The nanobody covered a mostly loop-built surface of an ASCH domain-containing protein from Niallia, where aromatic side chains lay among charged and polar ones, with helices and strands contributing the rest. All structures here were computed, and each change in binding reflects how a structure prediction model rated that variant's interface, not a measurement.

Target sequence: MMHYEMKLYDEYFELVRKKIKKYEIRLNDEKRKVIEKGDTINFSNYSFPNKYITVVVKEKQYFHSFEDILNYTPLNSIGFLGESIESALDKIYKIYNENEERKLGVILLKIEPILIKNTEYNKNTITI

Starting nanobody sequence: QVQLVESGGGLVQAGGSLRLSCAASGSISNIVLMGWYRQAPGKQRELVATILGSGKIIYADSVKGRFTISRDNAKNTVYLQMNSLKPEDTAVYYCRHIIRTRGSDDDYWGQGTQVTVSS

In silico complex, binder last:
């Protein structure tokens, strides 16, 4: 069992915490291709660096493109709530390069939260 | 290596305004997040405002409507316009950038700039 560190934007972080986002998508780069079923990922929140969610990887699947993933998996379960495939792809390609996608492929990880550390920054007395 | 340099802090009367700047030096490829955090004496560092590479902005509730975050991507610079300042805004303000290289995110913090709001 291996343990990995990754970051999520606050919007998607909250969807994982609410068990709405059940899948994570990434380029199959050197860091990601070693992730296997049974491994854990500690997600930190980009904007709130003291918020963490630890998930277990339940499944890993390889695809040639993000579009293949979006046709395979319900968009809400990835975190694209109420979006078209076209809108979701537009967001994805603002983050990822299509040349790298063609070179490396992409992965779909089924994730399940096992530990949630949630700190509210809106109060001056919050500690964690 | 990337270095962040804050400027624009100082002493101001309550109700006044300040504008903070933070410029990143060095070779920058992909900025995932720019933001401002603050730490008052005896308190933990807290989020003030962040702006993502996508343009999405998050404000702390305590500053909404008074503070405006903005960026100049060509200069790798983030700004914080602080209006209607209150004594409770007194803190050291820290600039933060998250920069992605080769699929890895690196977190950079400035050394901080003091903002003091007198009543």
């Amino acid at each position: 069992m291996m343990h990995y560190e990754m970051k999520l934007y606050d919007e998607y972080f909250e969807l994982v915490r609410k068990k709405i986002k059940k899948y994570e998508i990434r380029l199959n780069d050197e860091k990601r291709k070693v992730i296997e079923k049974g491994d854990t990922i500690n997600f930190s929140n980009y904007s709130f660096p003291n918020k963490y969610i630890t998930v277990v990887v339940k499944e890993k699947q390889y695809f040639h493109s993000f579009e293949d993933i979006l046709n395979y998996t319900p968009l809400n379960s990835i975190g694209f709530l109420g979006e078209s495939i076209e809108s979701a792809l537009d967001k994805i390609y603002k983050i990822y390069n299509e040349n790298e996608e063609r070179k490396l492929g992409v992965i779909l990880l089924k994730i399940e939260p096992i530990l949630i550390k949630n700190t509210e920054y809106n109060k001056n007395t919050i500690t964690i | 290596q990337v270095q962040l340099v804050e400027s624009g802090g100082g002493l101001v009367q309550a109700g006044g305004s300040l504008r903070l700047s933070c410029a990143a030096s060095g070779s920058i490829s992909n900025i995932v997040l720019m933001g401002w955090y603050r730490q008052a004496p005896g308190k933990q560092r807290e989020l003030v405002a962040t702006i993502l590479g996508s343009g999405k902005i998050i404000y702390a509730d305590s500053v909404k409507g008074r503070f405006t975050i903005s960026r100049d991507n060509a200069k790798n610079t983030v700004y914080l316009q602080m209006n209607s300042l209150k004594p409770e805004d007194t803190a050291v303000y820290y600039c933060r950038h998250i920069i992605r290289t080769r699929g890895s995110d690196d977190d950079y913090w400035g050394q901080g700039t003091q903002v003091t709001v007198s009543s």

Numbering is sequential along each chain, not by an antibody scheme. At the start, target Y46 was surrounded by binder V32 and L33 of CDR1 and R96, I98, R100 and D105 of CDR3. CDR2 met target Y9, D10, E11 and S47, while the binder's framework residues Y37 and L47 covered target S47 to P49. Each mutant was made from, and compared with, the best design so far, called the incumbent.

The CDR3 replacement G103->I was predicted to weaken binding. The glycine had grazed target R32, and isoleucine merely brushed target K31 instead, while binder T50 lost its hydrogen bond to target S47. A branched hydrophobic side chain probably had little to gain beside these basic residues, and it was not kept.

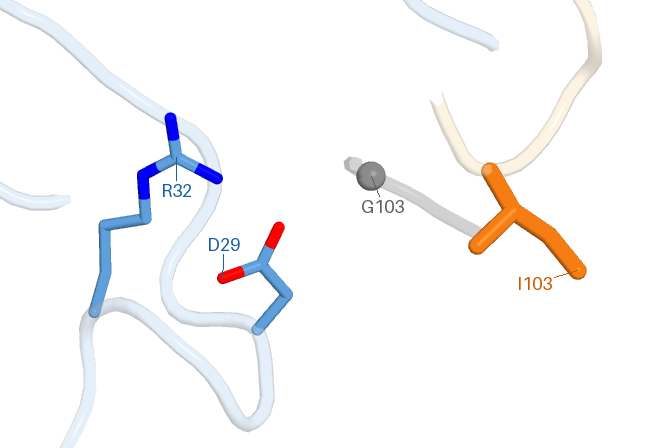
Binder G103->I with target D29 and R32, showing the old side chain in gray, the new one in orange and target residues in blue. Here and below, any dashes link polar atoms that lie close in one sampled model; the text counts only contacts that most of the models share.

V32->L/I98->W, in CDR1 and CDR3, was predicted to destabilize the complex severely. Binder V32 had rested against target Y9 and Y46, and binder I98 against target K7 and Y46, but the mutant could not be placed reliably. The larger side chains may have crowded the space around target Y46, although neither could be blamed individually. Both were discarded.

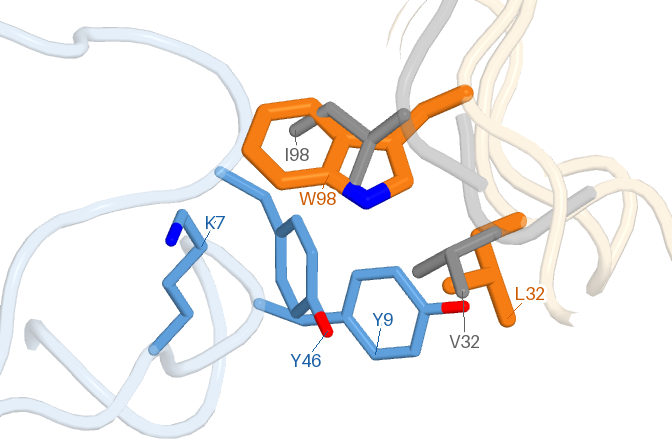
Binder V32->L/I98->W with target K7, Y9 and Y46.

Combining I58->L in CDR2 with D105->W in CDR3 was predicted to impair binding greatly. Binder I58 had lain against target D10, and binder D105 had both touched and hydrogen-bonded to target Y46. No dependable arrangement emerged for the mutant. Exchanging a small carboxylate for a bulky indole was the more drastic change, but this pair did not separate the two effects, and the incumbent stood.

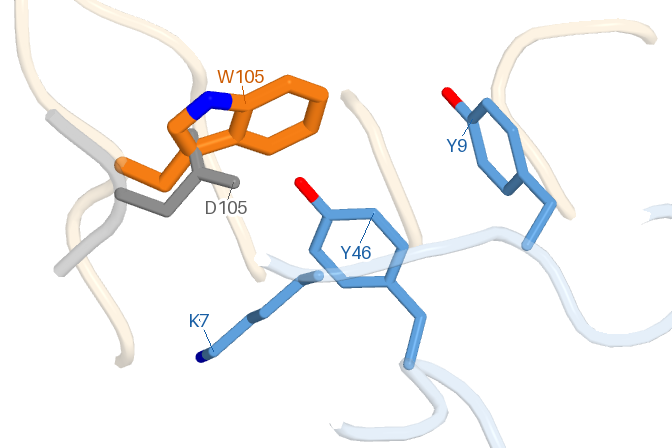
Binder D105->W with target K7, Y9 and Y46.

The mutant I98->L was predicted to weaken binding and was set aside. Leucine at this CDR3 position kept the contact with target Y46 but gave up that with target K7. The nanobody also shifted, and its R96 no longer lay against target P49. Since leucine and isoleucine are isomers, the position of the branch probably mattered to the fit.

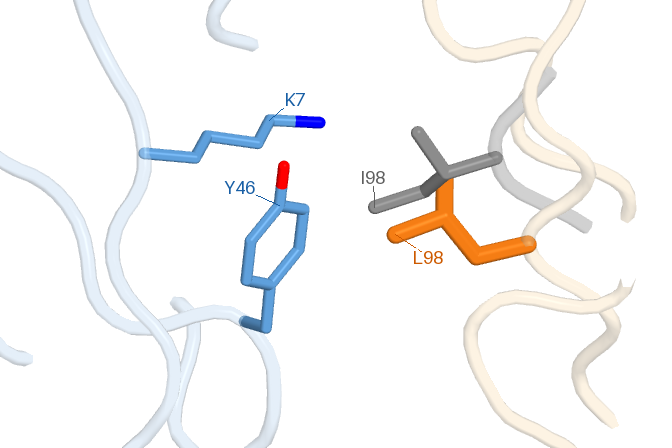
Binder I98->L with target K7 and Y46.

On its own, D105->W was predicted to destabilize the complex severely. With the aspartate that hydrogen-bonded to target Y46 gone, the nanobody again had no reliable placement, and the mutant was rejected. This replacement was thus enough to account for the result of I58->L/D105->W, leaving the effect of I58->L unknown.

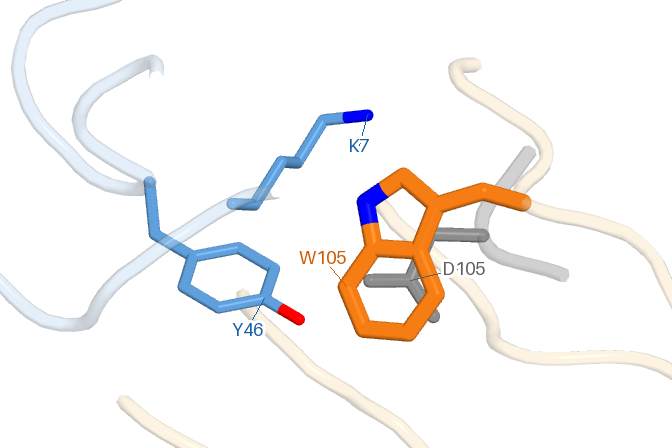
Binder D105->W laid onto the incumbent's pose, with target K7 and Y46.

Predicted binding was essentially unchanged by S104->D/D106->N in CDR3. Neither original residue had a lasting contact with the target. In a shifted pose, binder D104 settled against target K31 and formed a salt bridge, while binder N106 stayed unengaged. An exposed ion pair may barely repay the cost of shedding water, or the second replacement may have offset a gain. The starting design remained the incumbent.

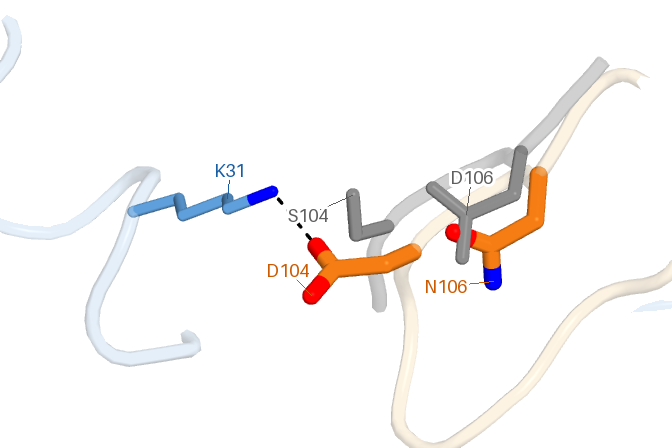
Binder S104->D/D106->N with target K31.

N30->Q/G53->L, in CDR1 and CDR2, was predicted to improve binding. Neither position had engaged the target consistently, but binder Q30 now grazed target I95, and binder L53 lightly touched target Y9 and K94. The pose shifted, and binder V32 lost its packing against target Y9. The longer side chains may have helped by extending the interface toward the target's helix, though the contacts were faint and credit could not be divided. This mutant became the incumbent.

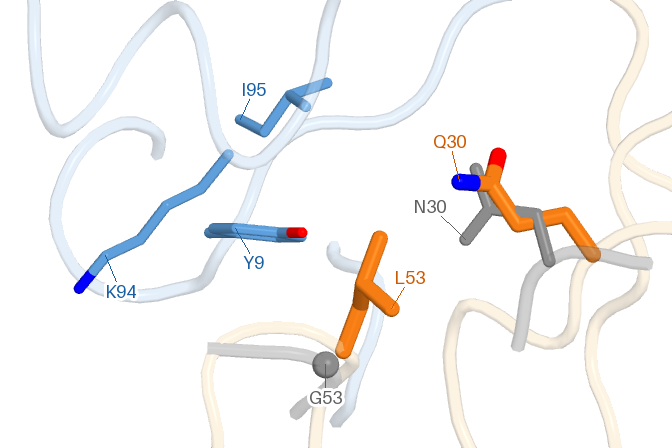
Binder N30->Q/G53->L with target Y9, K94 and I95.

On that background, D105->I was predicted to weaken binding sharply. Isoleucine leaned on target K7 but reproduced neither the aspartate's hydrogen bond to target Y46 nor its packing there. As the nanobody moved, its V32 regained target Y9, but its I98 left target K7 and its G103 backbone lost a hydrogen bond to target R32. Together with the tryptophan result, this suggested that the aspartate helped to seat CDR3, and it was retained.

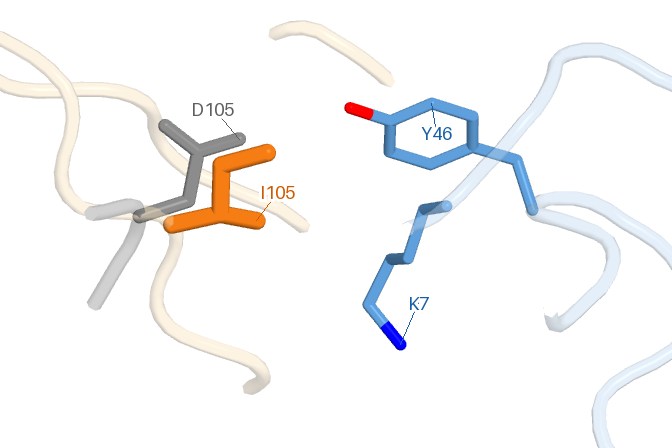
Binder D105->I with target K7 and Y46.

The CDR2 charge reversal K56->D was predicted to stabilize the complex. Lysine had formed a salt bridge with target E11, whereas aspartate put a negative charge near that same glutamate. This would ordinarily be unfavorable, so the contacts did not explain the gain. The replacement was carried forward with N30->Q/G53->L.

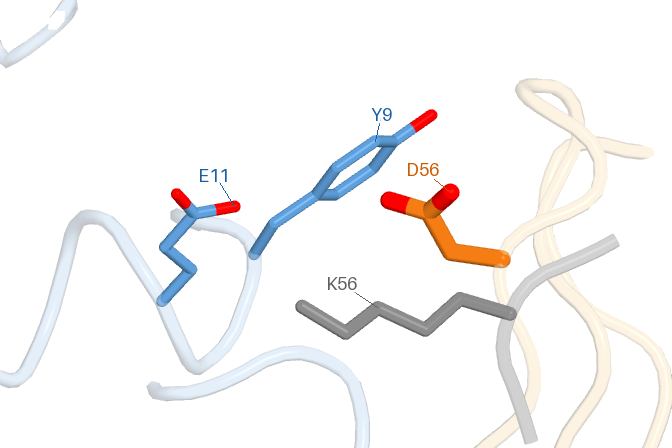
Binder K56->D with target Y9 and E11.

S104->K/D105->S was predicted to impair binding severely and was dropped. In the incumbent's CDR3, S104 had brushed target K31, while D105 had contacted target K7 and hydrogen-bonded to target Y46. The mutant's position on the target was uncertain. Lysine may have been repelled by target K31, and serine may have been a poor substitute for the carboxylate. The latter fitted the earlier losses at binder position 105, but neither effect was isolated.

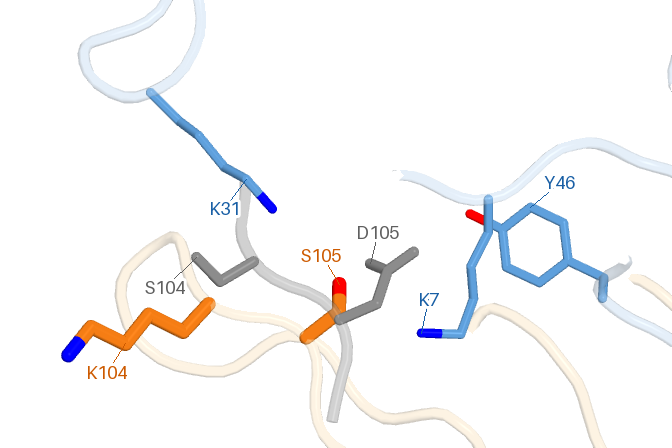
Binder S104->K/D105->S laid onto the incumbent's pose, with target K7, K31 and Y46.

Another CDR3 pair, R100->L/S104->Q, was predicted to weaken binding greatly. Binder R100 had hydrogen-bonded to target Y46, whereas leucine, whose side chain cannot do so, found no lasting partner. Glutamine skimmed target K31 much as serine had, and binder S54 lost its packing against target Y9. Removal of the arginine seemed the likelier cause, although it was not tested alone. The incumbent was unchanged.

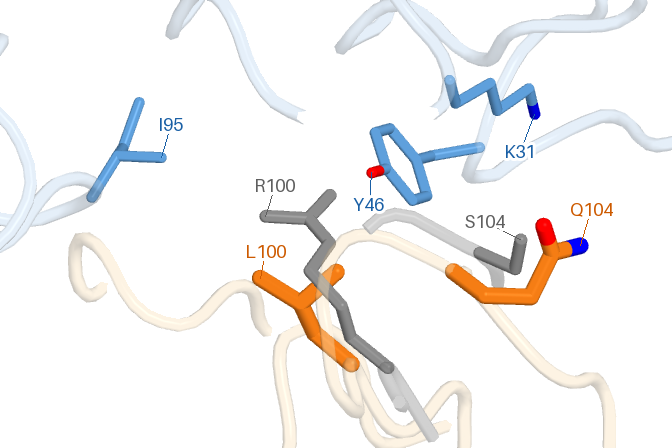
Binder R100->L/S104->Q with target K31, Y46 and I95.

In CDR1, L33->I was predicted to destabilize the complex. Either isomer sat against target Y46, and the differences lay elsewhere: binder V32 gained packing against target Y9 and Y46, while binder Y37 and S54 lost theirs against target P49 and Y9, respectively. Branching nearer the backbone may have disturbed the neighboring fit, and the leucine stayed.

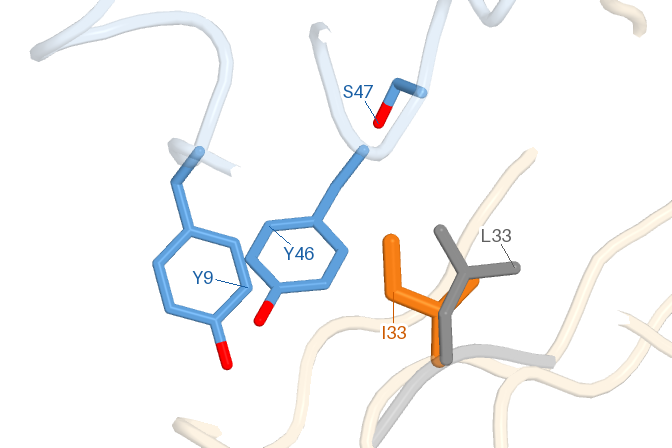
Binder L33->I with target Y9, Y46 and S47.

L53->G/S104->D, in CDR2 and CDR3, was predicted to impair binding. Restoring glycine removed light contacts with target Y9, K94 and I95, while aspartate again formed a salt bridge with target K31. In the altered pose, binder Q30 hydrogen-bonded to the backbone of target I95 and binder V32 met target Y9 and Y46, but binder S54 came away from target Y9. Because S104->D had earlier belonged to a neutral pair, loss of the leucine was the more plausible cause. Neither replacement was adopted.

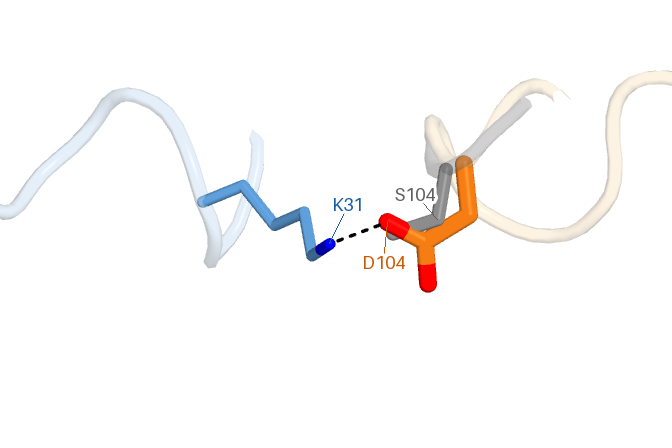
Binder S104->D with target K31.

The CDR2 replacement L52->Q was predicted to strengthen binding. Glutamine lay against target Y9 as leucine had, but the surrounding contacts changed. Binder Q30 gained a hydrogen bond to the backbone of target I95, and binder V32 gained both a backbone hydrogen bond to target Y9 and packing against target Y46. Binder Y37 and S54 lost their packing against target P49 and Y9, respectively. The flexible, polar side chain may have let CDR1 settle more favorably, and this mutant became the incumbent.

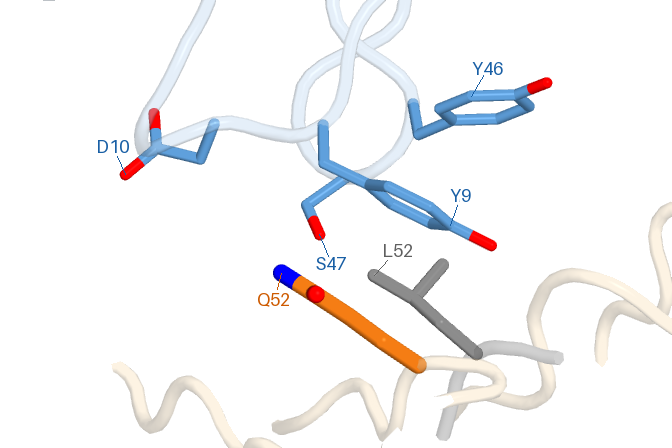
Binder L52->Q with target Y9, D10, Y46 and S47.

Also in CDR2, L53->V/I58->D was predicted to weaken binding and was not kept. Binder L53 had by now nestled against target I95, whereas the shorter valine only skimmed target Y9, K94 and I95. Binder I58 had rested on target D10 and F48, and aspartate exchanged that packing for a like charge near target D10. Binder T50 also lost its hold on target S47, as did binder I98 on target K7. Reduced packing and charge repulsion may both have contributed.

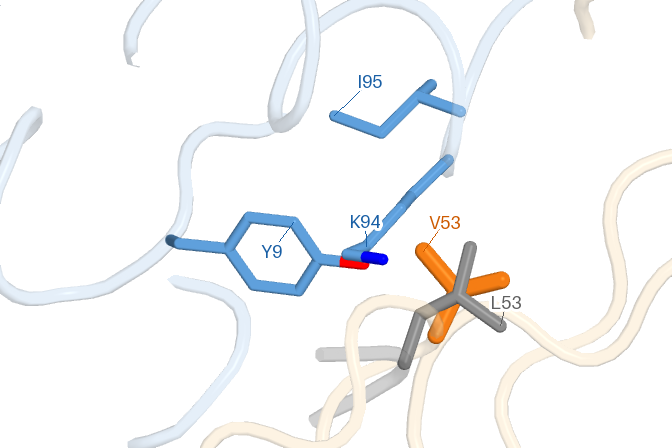
Binder L53->V with target Y9, K94 and I95.

The best design overall carried N30->Q/L52->Q/G53->L/K56->D. It was predicted to bind far better than the starting nanobody, and its interface was modelled with confidence.

Final nanobody sequence: QVQLVESGGGLVQAGGSLRLSCAASGSISQIVLMGWYRQAPGKQRELVATIQLSGDIIYADSVKGRFTISRDNAKNTVYLQMNSLKPEDTAVYYCRHIIRTRGSDDDYWGQGTQVTVSS

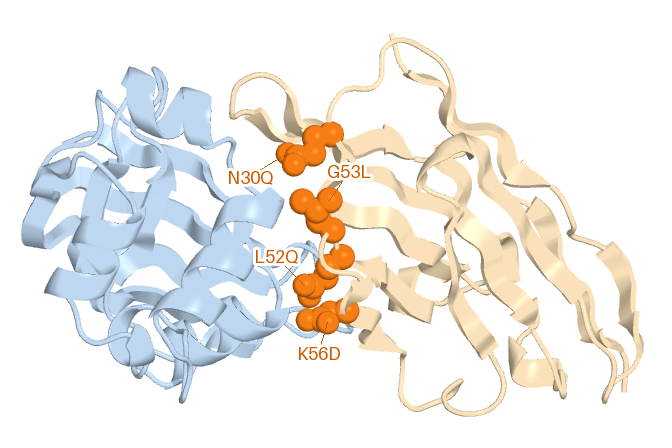
The whole final complex, with the target in pale blue, the binder in pale orange and the side chains of N30->Q/L52->Q/G53->L/K56->D as orange spheres.

Overall, the predictions favored a binder that preserved its enclosure of target Y46. That meant aliphatic packing from binder V32, L33 and I98, hydrogen bonds from binder R100 and D105, and a hydrogen bond from binder R96 to the target backbone. Alongside these, binder Y37 and T50 hydrogen-bonded to target S47, and the binder's hydrophobic L47 and I58 covered target F48. The predicted gains came from outside this core: glutamine at binder position 52 against target Y9, the pairing of binder Q30 and L53 reaching target I95, and, for reasons the contacts did not reveal, aspartate at binder position 56.

The predictions disfavored every tested replacement of binder D105, isoleucine at binder position 103, and even isomer swaps at binder positions 33 and 98. They also went against pairs that enlarged binder V32 and I98, removed binder R100, or shortened binder L53, including one that placed an acid beside target D10. A salt bridge to target K31 brought no net predicted benefit in either mutant that formed it. What the predictions favored for this target was a closely fitted, hydrogen-bonded pocket around its Y46, supported by uncharged side chains long enough to reach its Y9 and I95.